Biochemist: The target is a putative Se/S carrier protein-like domain-containing protein from Eubacterium, with this sequence: MRDSDYGIIAFENTHSAMTAERVLTGLLDFILMPTPREIAAGCGIAMRLSLEAVPEALAQLDTAGFDSSLRQAYRIITDDGAPRAEALPG

The starting design is an 88-residue minibinder: DDELFELADKFIRFLNEAENREDFPENYDEFEDRARELMEEILDLAEELEEELEDDEEDEDELYFIRRVVTRARIFLQYFKDRFLELQ

The predicted pose of the binder on its target:
Amino acid sequence: MRDSDYGIIAFENTHSAMTAERVLTGLLDFILMPTPREIAAGCGIAMRLSLEAVPEALAQLDTAGFDSSLRQAYRIITDDGAPRAEALPG
Amino acid sequence: DDELFELADKFIRFLNEAENREDFPENYDEFEDRARELMEEILDLAEELEEELEDDEEDEDELYFIRRVVTRARIFLQYFKDRFLELQ
């Protein structure tokens, strides 16, 4: 079990990342950070949040009318120090 | 404003790709010089846009986005500077 696993939502551009920040601020705990190197796509801005909060974050974005083609969720797995990214459904 | 977001996209992509260079982390001086140039462009444009909003009409949403872009750019720049120091 990895206590350092976390969720990442990657965005296609800065505007979509800031829009998502605006929607989720006050609803969920998150930070914006550089996209982890394990994720090869996107503009370089990602949202880090607890892994279990990812489904609610995506649901809130969908409810706000956020274009789902502008974001992709990932699980970051930090087993023995070499992080890996797995795409999450949604 | 589209122009500010486009500058921010360029800056953040530049920061994220710094680790992919063959001369990383020895390229710190070159990285820092270019990062400073891009950050100054962002700051200049953000200042101009904020002044326009104060003059004509106040739009709390637009001011929010301008300030968040600047804040993110500063934090990301510091993050990558710290990574250079860690790996040297």

How does it sit?

Structural biologist: Its first and third helices face the target. The first meets target Asn13, Thr14, His15, Arg37, Gly44 and Ile45. The third runs from the target helix bearing Met18, Glu21 and Arg22 to strand residues Leu32, Met33 and Pro34. All structures and binding outcomes here are computed predictions, not measurements.

Biochemist: The first round makes three binder replacements: p.Glu19Leu, p.Asp61Asn and p.Tyr64Leu. Glu19 grazes target Arg37, while Asp61 forms a salt bridge with target Arg22 and Tyr64 rests against it. True or false: variant and starting design bind about equally?

Structural biologist: False; predicted binding is far worse, with no reliable pose. Losing both the charge and the ring beside Arg22 may be responsible. The starting design remains our reference, the best so far.

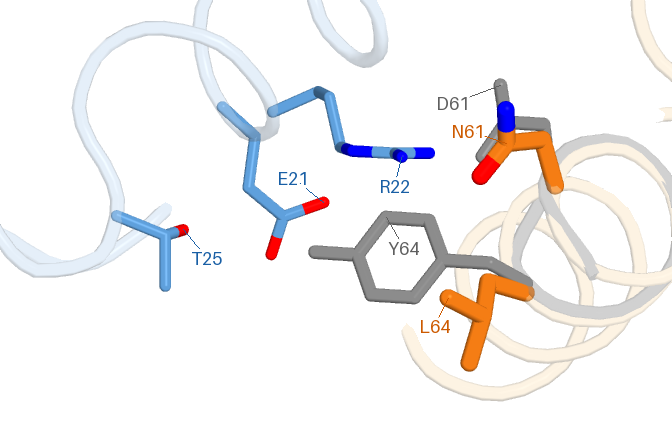
Replacements p.Tyr64Leu and p.Asp61Asn, overlaid on the earlier pose near target Arg22, with old side chains gray, new ones orange and target residues blue. Only one of the repeated predictions is pictured each time, with dashes for its possible hydrogen bonds; the text goes by what most predictions agree on, which may be fewer bonds.

Biochemist: Next come p.Ala8Asn and p.Asp9Tyr. Ala8 touches target Thr14; Asp9 hydrogen-bonds to that threonine, backbone included, and contacts target Asn13. Is binding up, down or flat?

Structural biologist: Far down in the prediction, and the placement is uncertain. Tyrosine probably cannot reproduce the carboxylate's hydrogen bonds, and asparagine may crowd Thr14.

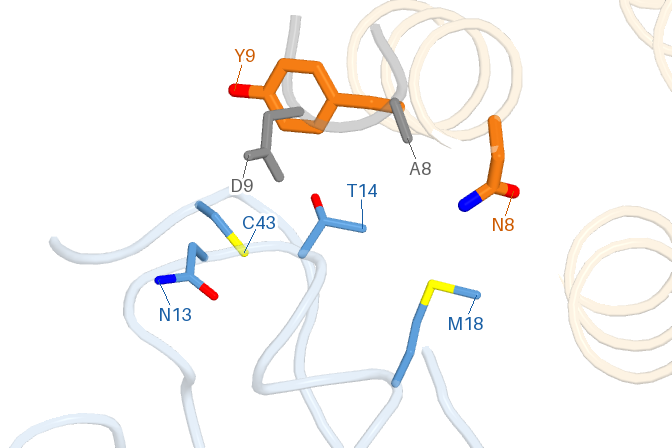
Replacements p.Asp9Tyr and p.Ala8Asn near target Asn13 and Thr14.

Biochemist: Arg13 brushes target Cys43, and Phe80 lies against target Pro34. How is binding affected by p.Arg13Ile with p.Phe80Met?

Structural biologist: Very negatively, as modelled. No dependable pose emerges, and the modest original contacts don't explain so large a drop.

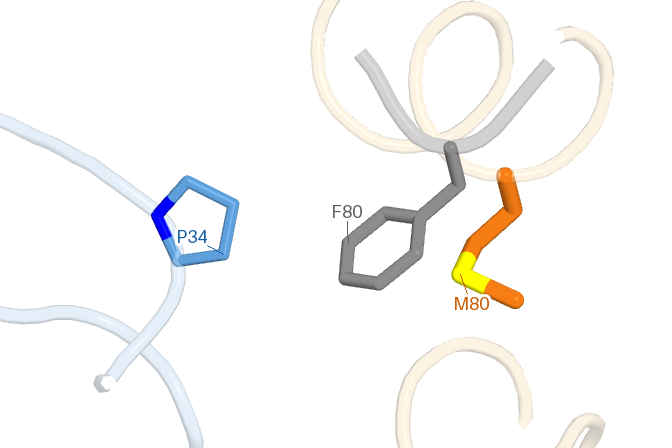
Replacement p.Phe80Met beside target Pro34.

Biochemist: Ile12 sits against target Gly44 and Ile45, and Phe76 covers target Met33, Pro34 and Ile45. Do p.Ile12Met and p.Phe76Val strengthen binding?

Structural biologist: No, computed binding weakens greatly, with no settled arrangement. Changing two neighbors of Ile45 at once may loosen the hydrophobic packing.

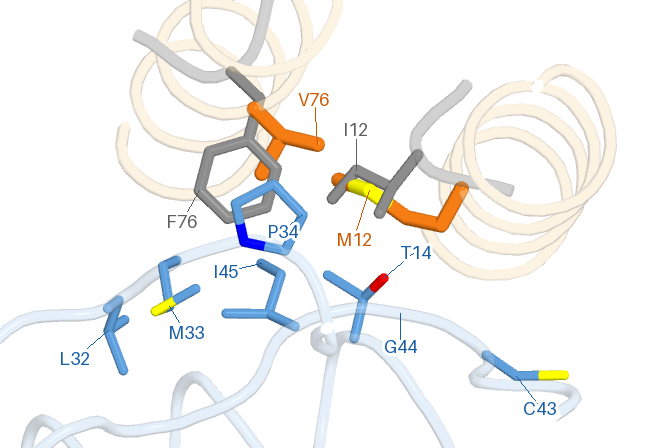
Replacements p.Phe76Val and p.Ile12Met around target Pro34, Gly44 and Ile45.

Biochemist: Consider p.Asn16Gln, p.Glu19Asp and p.Phe76Leu. Asn16 hydrogen-bonds to the target's Gly44 backbone, Glu19 skims Arg37, and Phe76 covers that hydrophobic patch. Do they raise, lower or preserve binding?

Structural biologist: They lower predicted binding sharply and leave the pose unresolved. Each is conservative, but their changes in reach may add up.

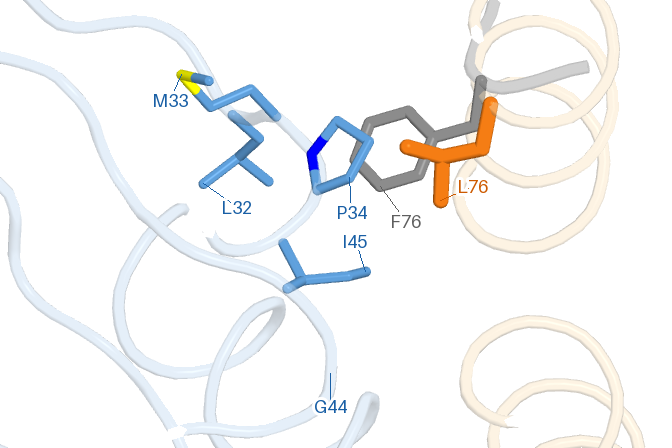
Replacement p.Phe76Leu near target Met33, Pro34 and Ile45.

Biochemist: Now p.Asn16Asp, p.Asn20Trp and p.Phe76Arg. Asn20 hydrogen-bonds to target Arg37, Asn16 to the Gly44 backbone, and Phe76 reaches Pro34. Are these tolerated without loss of affinity?

Structural biologist: No, much predicted affinity is lost, along with any trustworthy pose. A charge against the hydrophobic patch is one suspect, tryptophan's bulk another.

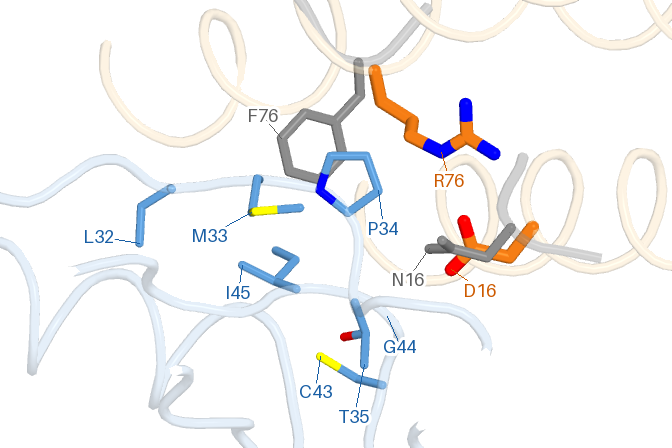
Replacements p.Phe76Arg and p.Asn16Asp, overlaid on the earlier pose near target Pro34 and Gly44.

Biochemist: Take p.Asp9Glu and p.Phe65Ile. Asp9 bonds to target Thr14, and Phe65 contacts target Met18, Thr19 and Arg22. True or false: binding about equals the reference's?

Structural biologist: False; it is expected to be far worse, without a credible placement. Glutamate may overshoot Thr14, or branched isoleucine may fit the target helix poorly.

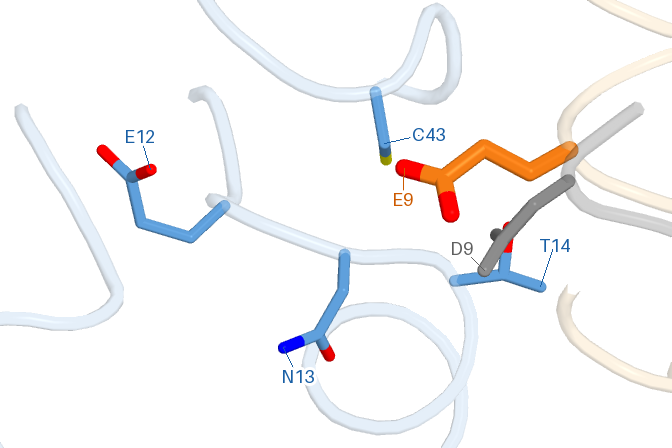
Replacement p.Asp9Glu near target Asn13 and Thr14.

Biochemist: Then p.Phe65Met with p.Ile75Phe. Phe65 lies along the target's Met18 helix, while Ile75 has no lasting contact. Up, down or flat?

Structural biologist: Up, by prediction, making this the new reference. Met65 keeps target Met18 and Thr19, leaves Arg22 and reaches His15; Phe75 just grazes target Leu32. Flexible methionine may follow the helix surface better, though either replacement could contribute.

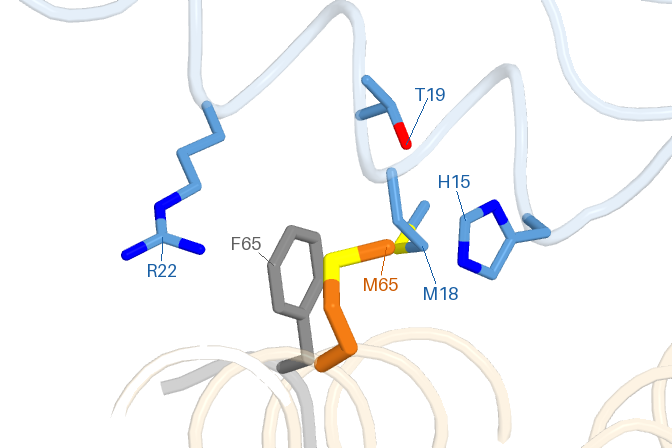
Replacement p.Phe65Met among target His15, Met18, Thr19 and Arg22.

Biochemist: What do p.Arg13Tyr, p.Phe76Met and p.Tyr79Phe do to binding? Arg13 skims target Cys43, and both old rings touch target Pro34.

Structural biologist: They weaken it in the prediction. Tyr13 has no steady partner, Met76 keeps Pro34 and Ile45 but misses Met33, and Phe79 keeps Pro34. The binder also loses Asn16's hydrogen bond, Met65's contact with Thr19 and Phe80's with Pro34, suggesting a wider loosening.

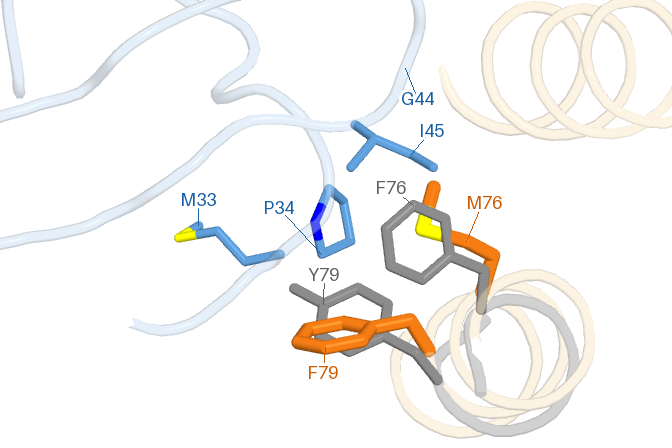
Replacements p.Phe76Met and p.Tyr79Phe around target Pro34.

Biochemist: Leu4 has no regular contact, Phe5 touches target Thr14 and His15, and Arg72 lies on target Met18 and Leu32. Do p.Leu4Phe, p.Phe5Tyr and p.Arg72Phe bring stronger binding?

Structural biologist: Yes, stronger predicted binding results, and all three enter the reference. Phe72 adds target Ile45 to Met18 and Leu32, and binder Val69 now meets Thr14. Tyr5 retains only His15, while Phe4 stays out of contact. A ring plausibly suits that hydrophobic cluster better than a charge, but its effect isn't isolated.

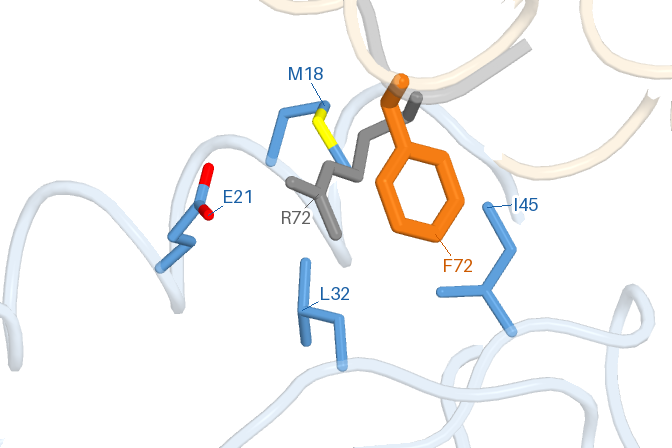
Replacement p.Arg72Phe among target Met18, Leu32 and Ile45.

Biochemist: Consider p.Tyr5Met and p.Met65Ser. Both old residues touch target His15, and Met65 also covers Met18 and Thr19. Is binding raised, lowered or preserved?

Structural biologist: Lowered greatly, as computed. Met5 still meets His15, but Ser65 holds no stable contact. Serine is probably too short and polar to cover that helix.

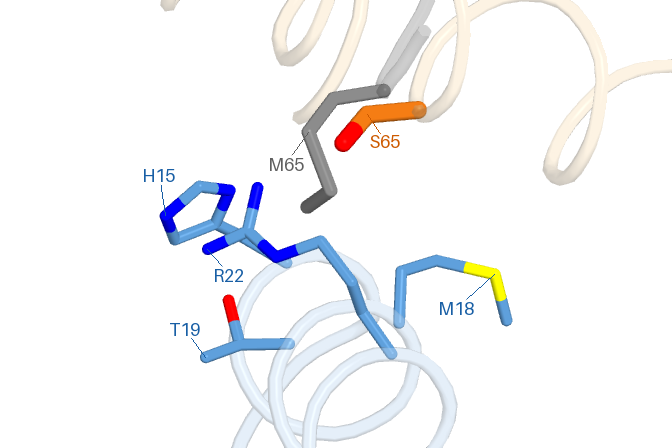
Replacement p.Met65Ser near target His15, Met18 and Thr19.

Biochemist: Are p.Phe76Val and p.Tyr79Ala tolerated? Phe76 spans target Met33, Pro34 and Ile45, and Tyr79 leans on Pro34.

Structural biologist: Yes, predicted affinity is about unchanged, so the reference stays. Neither smaller residue keeps a steady contact, and Asn16's hydrogen bond and Phe80's contact with Pro34 vanish. Phe72 picks up Met33, perhaps compensating. The earlier Val76 variant lacked Phe72 and also changed Ile12.

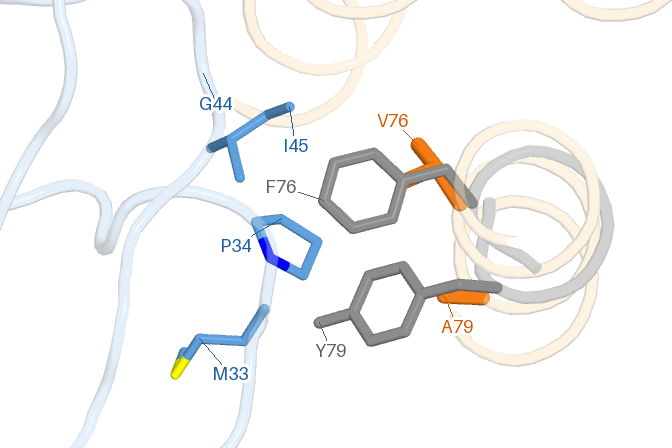
Replacements p.Phe76Val and p.Tyr79Ala near target Met33 and Pro34.

Biochemist: Now p.Asn16Val and p.Asn27Leu. Asn16 touches target Gly44 and bonds to its backbone; Asn27, in the second helix, has no steady target partner. True or false: binding stays about equal?

Structural biologist: False; the variant is predicted to bind better and becomes the reference. Val16 only brushes target Cys43 and Gly44, and Leu27 makes no lasting contact. Phe76 loses Met33 and Ile45, Phe80 loses Pro34, and binder Arg83 approaches the like-charged target Arg37. These contacts don't explain the gain.

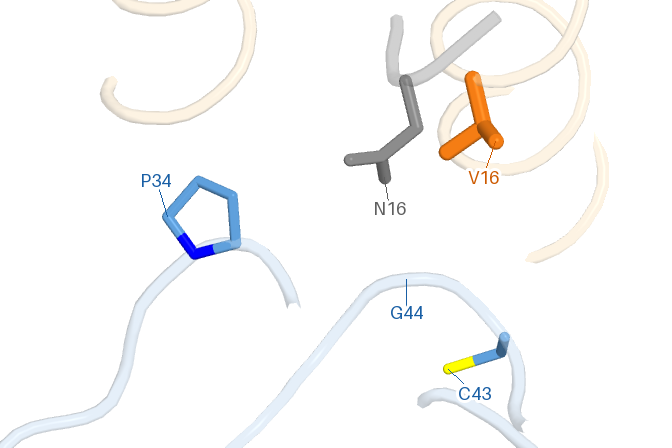
Replacement p.Asn16Val beside target Cys43 and Gly44.

Biochemist: Asn20 now only grazes target Arg37, and Thr71 has no consistent contact. Up, down or flat after p.Asn20His and p.Thr71Ala?

Structural biologist: Flat in the prediction, so neither is kept. His20 rests on Arg37 with a backbone hydrogen bond, Val16 settles against Gly44, and Ala71 stays clear. Contacts at this loop may be worth little.

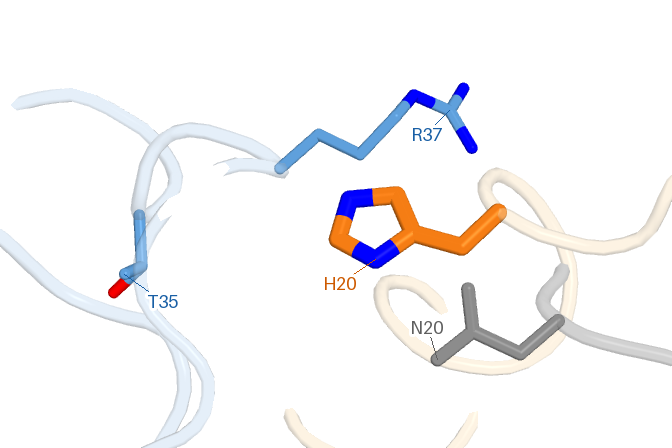
Replacement p.Asn20His near target Thr35 and Arg37.

Biochemist: How is binding affected by p.Leu15Ile, p.Glu17Arg and p.Asp61Glu? Only Asp61 steadily engages the target, through its salt bridge with Arg22.

Structural biologist: It isn't, really, as modelled, and the reference stands. Glu61 keeps the bridge and adds packing against Arg22, while the other two remain uninvolved. Either acid seems to serve.

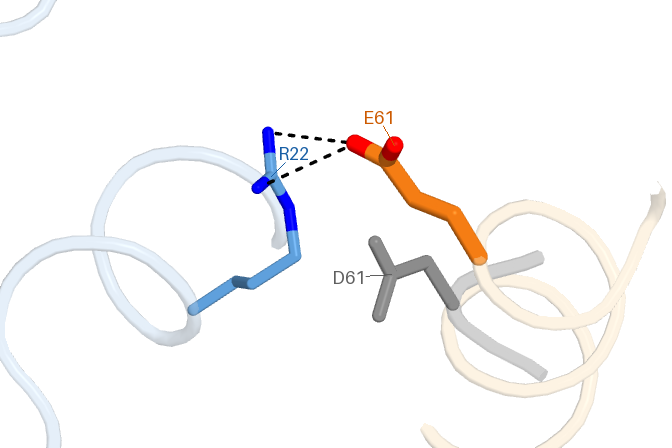
Replacement p.Asp61Glu beside target Arg22.

Biochemist: Val16 lightly touches target Cys43 and Gly44, and Met65 covers target His15, Met18 and Thr19. Do p.Val16Gly and p.Met65Tyr strengthen binding?

Structural biologist: No, predicted binding weakens. Gly16 loses contact. Tyr65 meets His15, Thr19 and Arg22 and hydrogen-bonds to Thr19, but leaves Met18. Although binder Asn20 gains Arg37 and Phe76 regains Ile45, uncovering Met18 may cost more, and glycine may destabilize the first helix.

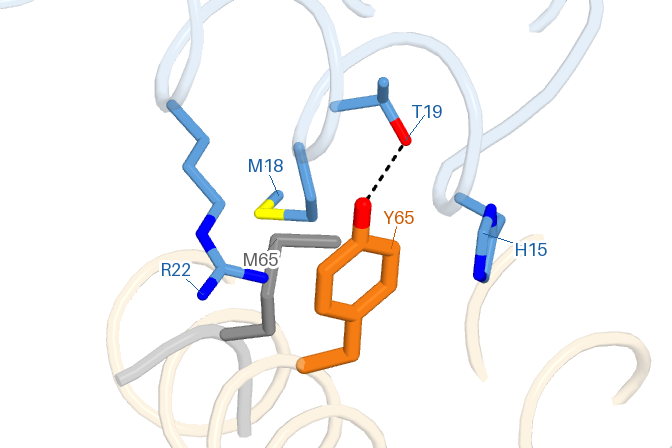
Replacement p.Met65Tyr among target His15, Met18, Thr19 and Arg22.

Biochemist: Consider p.Ala8Glu and p.Phe72Ile. Ala8 touches target Thr14, and Phe72 spans target Met18, Leu32 and Ile45. Do they raise, lower or preserve binding?

Structural biologist: They lower computed binding greatly. Glu8 still touches Thr14, but Ile72 misses Ile45, Met65 loses His15 and Thr19, and Val69 loses Thr14. Binder Arg13 gains Cys43 and a hydrogen bond to the target's Gly42 backbone, and Phe76 regains Met33. Extra bulk at 8 or shorter reach at 72 may shift the binder.

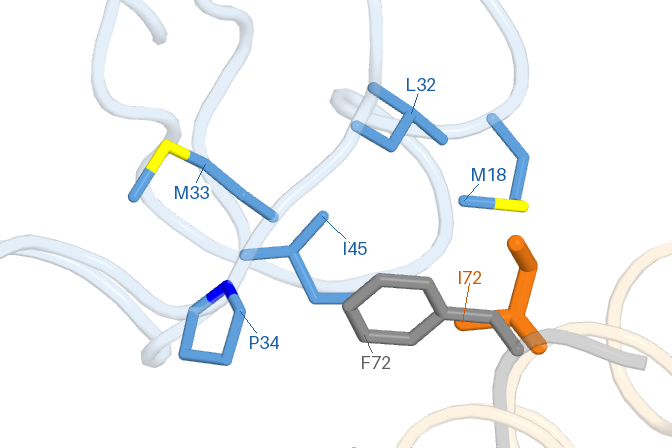
Replacement p.Phe72Ile near target Met18, Leu32 and Ile45.

Biochemist: Which design is best overall?

Structural biologist: The one carrying p.Leu4Phe, p.Phe5Tyr, p.Asn16Val, p.Asn27Leu, p.Phe65Met, p.Arg72Phe and p.Ile75Phe. It is predicted to bind far better than the start, with a confidently modelled interface. Its sequence is: DDEFYELADKFIRFLVEAENREDFPELYDEFEDRARELMEEILDLAEELEEELEDDEEDEDELYMIRRVVTFARFFLQYFKDRFLELQ

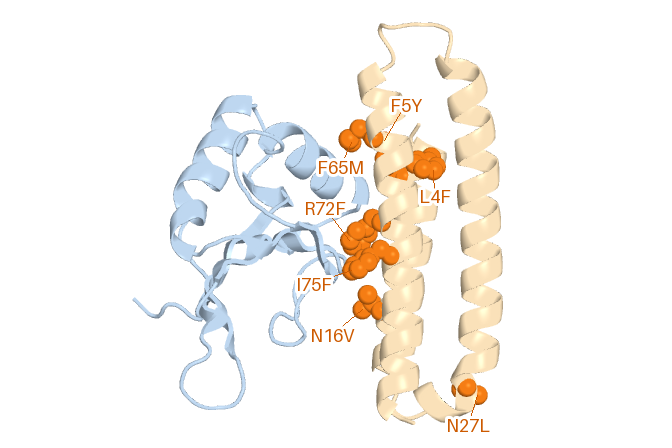
The final complex, with the target pale blue, the binder pale orange and side chains differing from the start as orange spheres.

Biochemist: So what does this target want from a binder?

Structural biologist: The predictions favor a hydrophobic center: flexible Met65 across target His15, Met18 and Thr19, aromatic Phe72 over Met18, Leu32 and Ile45, and Ile12 against Gly44 and Ile45. Around target Thr14 they favor small Ala8, hydrogen-bonding Asp9 and nonpolar Val69, with Tyr5 on neighboring His15. An acid at binder 61 and Tyr64 meet target Arg22, and binder Arg68 pairs with target Glu21.

The rings at 76 and 79 touch target Pro34 but appear dispensable in a design with Phe72, and the hydrogen bond from position 16 is not required. The predictions argue against enlarging 8 or 9, putting serine, isoleucine or tyrosine at 65, shrinking 72, or placing glycine at 16. Since replacements always came in groups, each preference remains an inference.